Biochemist: A methionine on one of the target's helices lies under the binder, amid a patch of small, mostly nonpolar residues. The target is high-potential iron-sulfur protein from Pseudomonadota, and the design is a 73-residue minibinder.

The target sequence is: MKINTTSRRSFIKFGAAMTALPSFFVLSQKGFAQEAEKLAETDGMALALGYKEDTTQVDAATYPNHSNEQVCLNCALYQGEDPEWGACAAVGNKLVAGQGWCVAYSPKQANS

The starting binder is: SSMIEAMVAVVIHVFKDDPDNARIVFRAYYKFLKAEGKAEEFLEALKEALKEEPPEDAEKMLKAYEEVVREES

Modelled complex:
């Protein structure tokens, strides 16, 4: 029986290439991050939804149900746990600032 | 389109959470989509998605959207 229990023989067969490509893997990681586009506050969708990168800049006269505790990071539509930028379904999965806000804000838990 | 379908899912979610706030989101989306020439596509996608909702809820959501469209006309 020649079952190599070290995660299948494939692990060993790729080892030599790993030492030769550290720069390549770094570039691949960075390339993954470049696919997501940040939502600008001047974008048409952002203006329509009252999006701000900083929730404290939201005009309470325009949005009377807003509070500074409401941020994208704690919104049901915010994807992931990155505190700085994450995709938001309400804006077509563009990146929104985690400390930002828009009028589509919905709390992750309906009871507060 | 997949973006329109996502927007429909979002407004249905927001309507279930806070119907008054959902009207504000409907208005924002309608203005944006009208400028893009996609307001009718959104309405058709909304009607299709609402087939999966209880008829009473679907009627309320659609009426709210139609009121917004009338107000913005």
């Amino acid at each position: 029986m020649k079952i190599n229990t070290t995660s299948r023989r494939s692990f060993i067969k790729f080892g030599a290439a790993m030492t030769a490509l550290p720069s390549f893997f770094v570039l691949s990681q960075k390339g993954f991050a470049q696919e997501a586009e940040k939502l600008a506050e001047t974008d048409g969708m952002a203006l329509a939804l009252g999006y701000k990168e900083d929730t404290t800049q939201v005009d309470a006269a325009t949005y009377p149900n807003h509070s500074n505790e409401q941020v994208c990071l704690n919104c049901a539509l915010y994807q992931g746990e990155d505190p700085e930028w994450g995709a938001c379904a309400a804006v077509g999965n563009k990146l929104v600032a985690g400390q930002g806000w828009c009028v589509a804000y919905s709390p992750k838990q309906a009871n507060s | 389109s997949s973006m329109i379908e996502a927007m429909v899912a979002v407004v249905i979610h927001v309507f279930k959470d806070d119907p008054d706030n959902a009207r504000i989101v409907f208005r924002a989306y309608y203005k944006f989509l009208k400028a893009e020439g996609k307001a009718e596509e959104f309405l058709e996608a909304l009607k299709e998605a609402l087939k999966e909702e209880p008829p009473e809820d679907a009627e309320k959501m659609l009426k709210a959207y139609e009121e917004v469209v009338r107000e913005e006309s």

How do they meet?

Structural biologist: All structures and outcomes here come from prediction rather than measurement, so real binding may differ. That methionine is the target's M45. The binder's first helix sets M7 against it and V10 against target L77, A89 and A90. The second helix runs from the target's V103 loop to the helix bearing G44, M45, A48 and L49.

Biochemist: Each variant alters the binder and is compared with the baseline, the best design so far. What does N21A/A28V/F32D do?

Structural biologist: It is predicted to weaken binding greatly, leaving no reliable docked arrangement. N21 had hydrogen-bonded to the backbone of target V103, A28 lay against target A48, and F32 covered target G44 and M45. Alanine cannot make that side-chain bond and aspartate brings charge to a nonpolar patch, but no single substitution can be blamed.

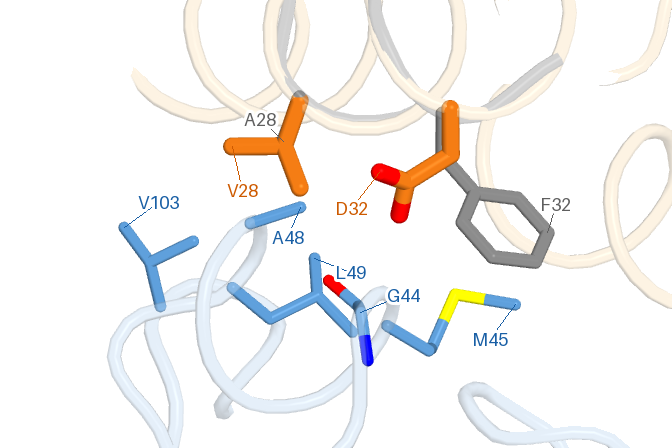
A28V and F32D overlaid on the earlier pose near target G44, M45 and A48, with old side chains gray, new ones orange and target residues blue. Dashes in these pictures mark polar contacts in a single prediction; some don't hold up in repeat predictions, and the text doesn't count them.

Biochemist: And I4L, in the first helix?

Structural biologist: The modelled interaction gets stronger, and this becomes the baseline. Neither residue keeps steady contact with the target, so the contacts don't explain it. Leucine generally suits helices better than isoleucine, which might help.

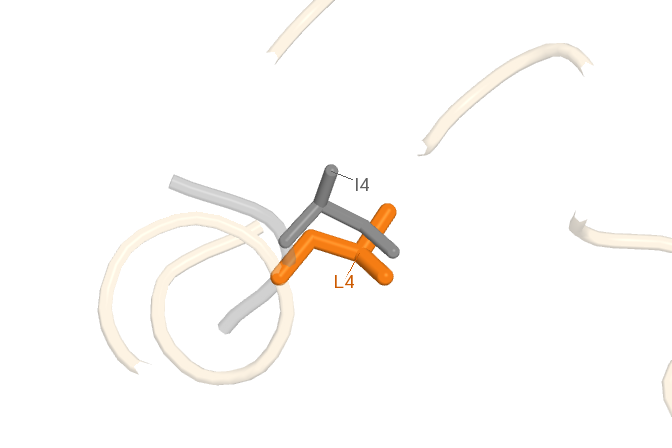
I4L, with no target residue close enough to be drawn.

Biochemist: What about D17E/V25A?

Structural biologist: Predicted binding is much weaker, and the binder has no dependable placement. D17 only grazed target S106 and P107, whereas V25 rested on target V103 and A104. Shrinking V25 plausibly removes nonpolar support, though the pair isn't separated.

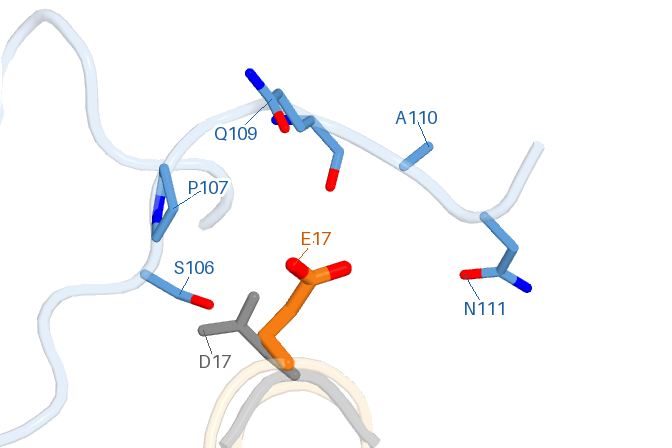
D17E beside target S106, P107 and A110.

Biochemist: How does V10A/N21R fare?

Structural biologist: It is predicted to strengthen binding, and both substitutions are kept. A10 retains valine's contacts with target L77, A89 and A90. In the second helix, R21 lies against target V103 and bonds to the backbone of Y105, where asparagine bonded to that of V103. Binder A6 also gains contact with target G92. A closer fit and arginine's longer reach could each contribute.

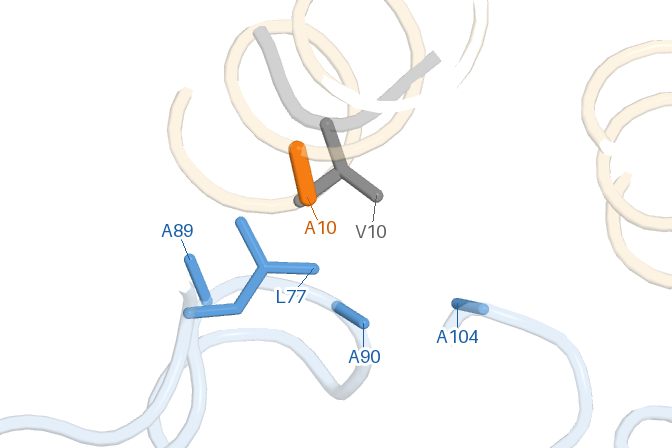
V10A among target L77, A89 and A90.

Biochemist: What if that arginine changes, as in R21W?

Structural biologist: The modelled interaction gets far weaker. Tryptophan touches target N65 and V103 and bonds to the V103 backbone, but the bond to target Y105 goes, and binder A28 leaves target A48. A rigid ring apparently cannot replace arginine's flexible reach along this loop.

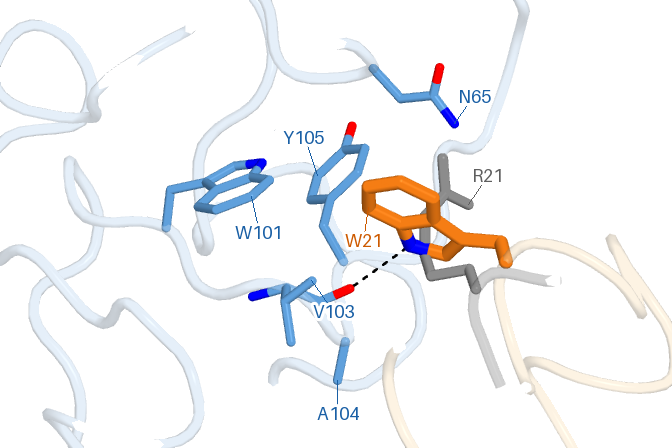
R21W near target N65, V103 and Y105.

Biochemist: And A6V?

Structural biologist: Predicted binding is essentially unchanged, so alanine stays. Valine keeps the contacts with target A89 and G92 and adds N93. There seems to be room for it, but the extra contact brings no evident benefit.

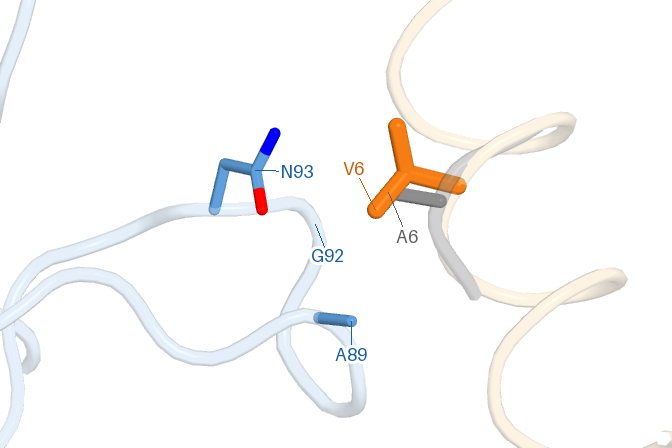
A6V beside target A89, G92 and N93.

Biochemist: What comes of M3Q/M7I/V14I, all in the first helix?

Structural biologist: Together they are predicted to weaken binding. Q3 stays against target G92 and adds a bond to its backbone. I7 trades methionine's M45 contact and backbone bond with A89 for target A90, V91 and G92, while I14 shifts from target A104 to L77. Binder A6 and A10 lose contacts and F15 gains some, suggesting that the helix sits differently.

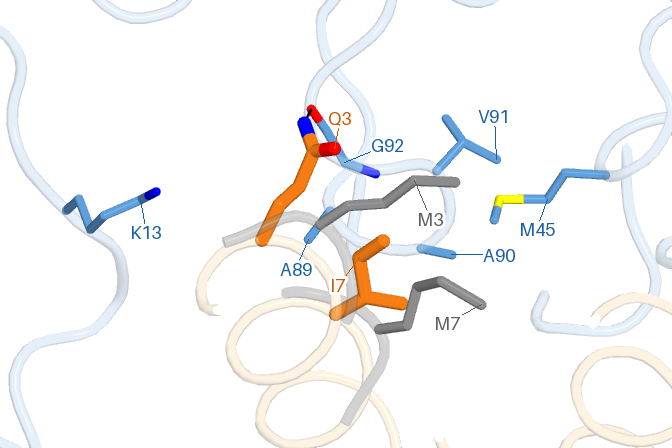
M7I and M3Q near target M45, A90 and G92, with the old binder overlaid on the new pose.

Biochemist: And A6E/A28L?

Structural biologist: The modelled interaction gets weaker. E6 gives up target A89 and G92 and only brushes N93. In the second helix, L28 keeps target L49 but exchanges A48 for V103. Binder A10, H13 and V14 lose contacts too, so either larger side chain may be shifting the binder.

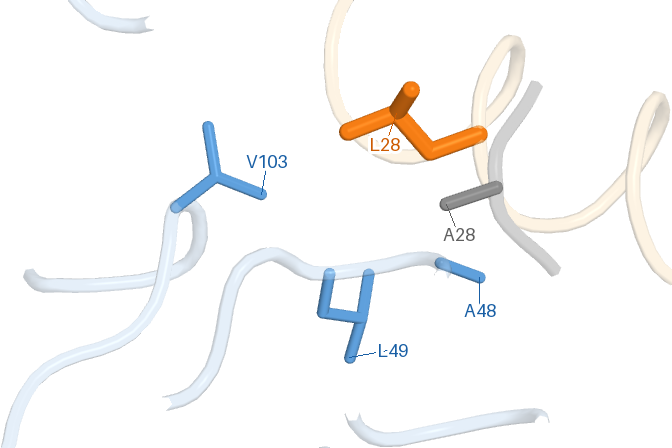
A28L among target A48, L49 and V103.

Biochemist: What does M3A do?

Structural biologist: It leaves predicted binding about level and is not adopted. Alanine touches target G92 just as methionine does, so the long side chain appears dispensable here.

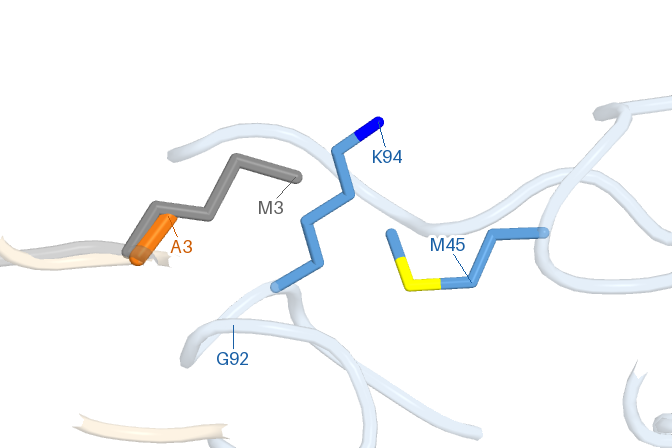
M3A near target M45, G92 and K94.

Biochemist: And M7V, one turn along?

Structural biologist: That is predicted to weaken binding. Valine touches target A90 but loses M45 and the backbone bond with A89, while binder A6 and A10 shed contacts. The pattern resembles the variant containing M7I, suggesting that short, branched side chains seat this helix less well than flexible methionine.

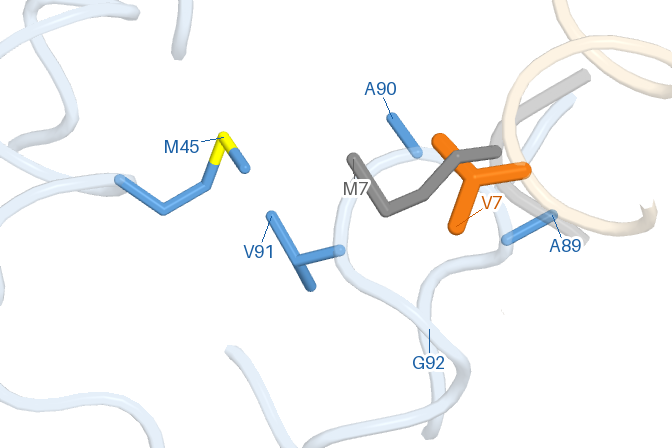
M7V near target M45, A89 and A90.

Biochemist: How about M7F/R21G/A28K?

Structural biologist: The modelled interaction weakens sharply. F7 reaches target M45, A90, V91 and G92, but the backbone bond with A89 disappears. G21 has none of arginine's hold on target V103 and Y105, and K28 only skims the A48 and L49 surface that alanine fitted against. Glycine can also loosen a helix, and lysine is a poor match for a nonpolar patch, so there are several possible causes.

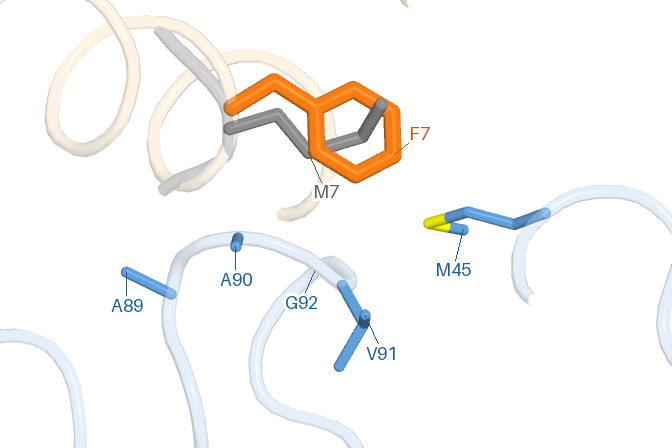
M7F beside target M45, A90, V91 and G92.

Biochemist: What happens with V14K?

Structural biologist: It is predicted to weaken binding substantially. Valine touched target A104, whereas lysine lies against A76 and L77. Binder M7 loses target M45, and A6 loses A89 and G92. A long, charged side chain in this nonpolar spot probably displaces the first helix.

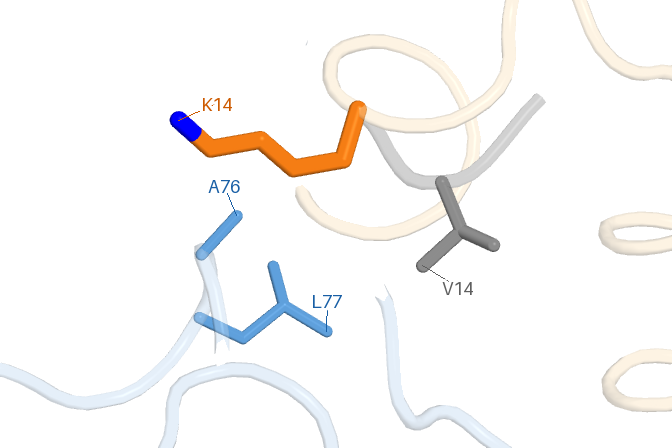
V14K near target A76 and L77, with the old binder overlaid on the new pose.

Biochemist: And D17N/I24A/F32W?

Structural biologist: The modelled interaction gets stronger, and all three enter the baseline. Neutral N17 settles against target A110, where aspartate only grazed S106 and P107. A24 retains just a faint touch of isoleucine's contact with target V103. W32 covers target G44 and M45 as phenylalanine did, and its broader ring may suit the open surface a glycine leaves. The credit belongs to the combination.

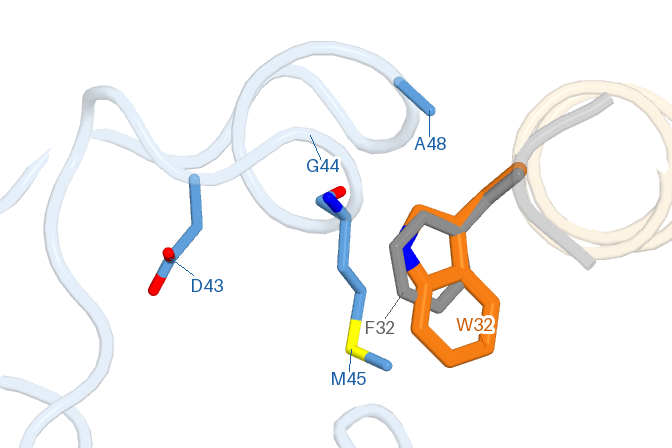
F32W beside target G44, M45 and A48.

Biochemist: From there, what does A6E/A10M do?

Structural biologist: Predicted binding falls steeply. E6 swaps contact with target G92 for a hydrogen bond to N93, and M10 touches the same target L77, A89 and A90 as alanine. However, binder M7 loses target M45, H13 loses L77, and R21 loses its V103 backbone bond. Added bulk may prop the helix away, despite the new bond.

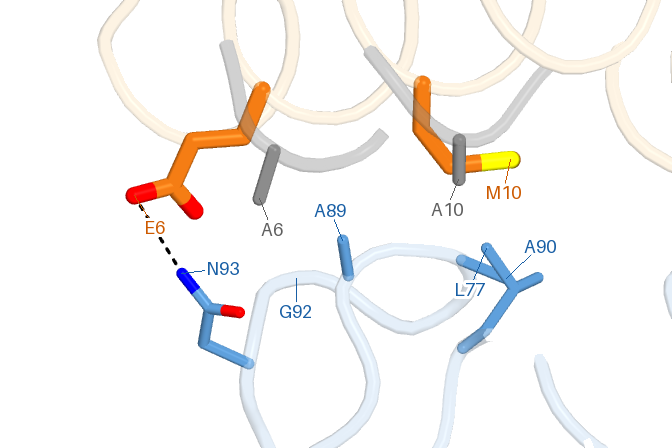
A10M and A6E near target L77, A89, A90 and N93.

Biochemist: And H13V/A24G?

Structural biologist: This pair is predicted to weaken binding. Histidine spanned target A76 and L77, but valine reaches only L77. G24 loses the faint contact with target V103, and binder R21 comes off target A104. Reduced coverage or a more flexible second helix could be responsible.

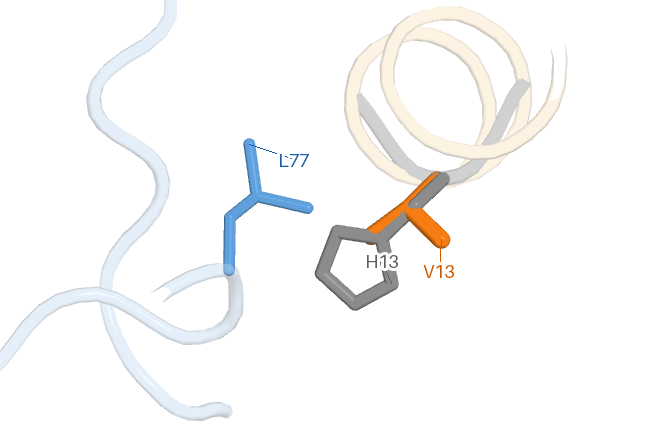
H13V beside target L77, with the old binder overlaid on the new pose.

Biochemist: What about A6L/V14Y/R21W?

Structural biologist: The modelled interaction gets much weaker, with no trustworthy pose. Larger residues replace A6 at target G92, V14 at A104, and R21 with its backbone bonds to V103 and Y105. R21W alone was already unfavorable on an earlier baseline, so it may account for part of this.

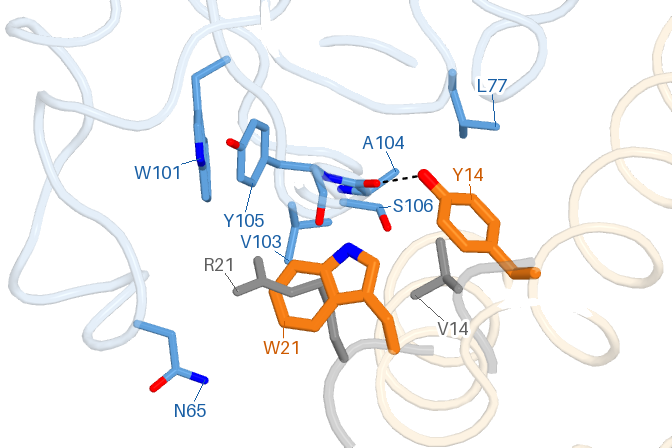
R21W and V14Y near target L77, V103, A104 and Y105.

Biochemist: How does A6V/A28V turn out?

Structural biologist: It is predicted to weaken binding greatly. V6 adds target A89 and N93 to G92, and V28 keeps target A48 and L49, yet binder M7 loses target M45. Since A6V alone made little difference earlier, suspicion falls on crowding at position 28, although the baseline has changed since then.

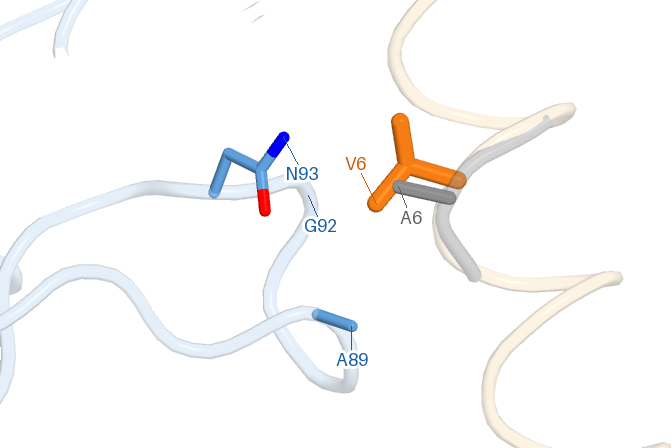
A6V next to target A89, G92 and N93.

Biochemist: And V25S/A28S/Y29V, in the second helix?

Structural biologist: Predicted binding is far weaker, and no convincing complex emerges. V25 had met target V103 and A104, and A28 had met A48 and L49, so the serines put hydroxyls on nonpolar surfaces. Y29 lay against target L49 and bonded to the A90 backbone, and valine lacks both its reach and its hydroxyl. Any of these could matter.

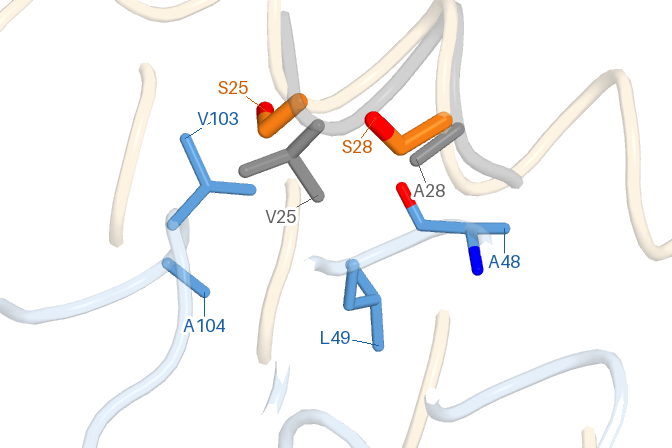
A28S and V25S overlaid on the earlier pose near target A48, L49, V103 and A104.

Biochemist: What does V14A do?

Structural biologist: The modelled interaction gets much weaker. Alanine makes no steady target contact, and binder R21 also loses target A104. Taken with V14K, this suggests that position 14 needs a compact nonpolar side chain large enough to reach A104.

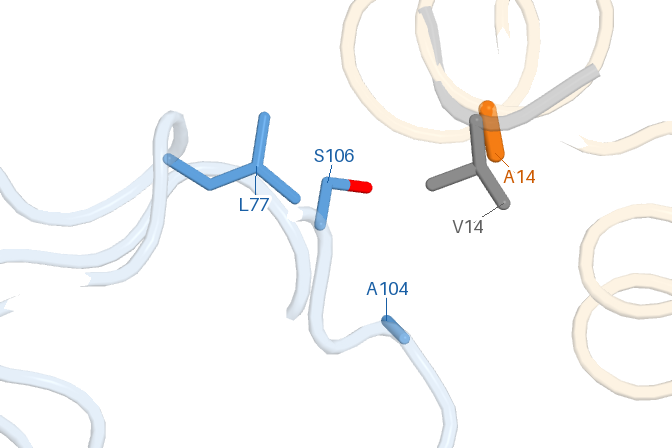
V14A near target L77, A104 and S106.

Biochemist: Which design is best overall?

Structural biologist: The one carrying I4L/V10A/D17N/N21R/I24A/F32W. It is predicted to bind far more strongly than the start, with a confidently modelled interface.

Its sequence is: SSMLEAMVAAVIHVFKNDPDRARAVFRAYYKWLKAEGKAEEFLEALKEALKEEPPEDAEKMLKAYEEVVREES

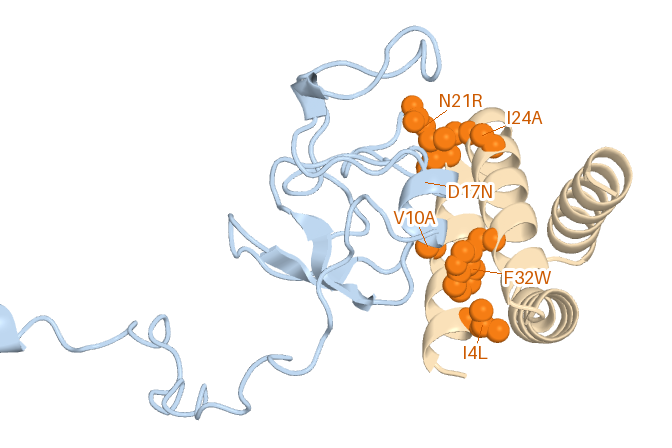
The final complex, with the target pale blue, the binder pale orange and side chains that differ from the start as orange spheres.

Biochemist: So what does this target want from a binder?

Structural biologist: The predictions favor two helices fitted closely to a mostly nonpolar surface, with hydrogen bonds to the target's backbone. On the binder's first helix, they favor flexible M7 against target M45, small A10 against L77, A89 and A90, and V14 against A104. H13 and neutral N17 extend the contact, while position 3 tolerates alanine and position 6 tolerated valine on its own.

On the second helix, they favor R21 reaching the backbone of target V103 and Y105, nonpolar V25 on V103 and A104, and small A28 at A48 and L49. Y29 bonds to the target's A90 backbone, and aromatic W32 covers G44 and M45.

The clearest things to avoid are valine at binder position 7, alanine or lysine at 14, and tryptophan at 21. Bulk at 10 or 28, glutamate at 6, a smaller residue at 25 and charge at 32 also look unfavorable, though that evidence comes only from combined substitutions.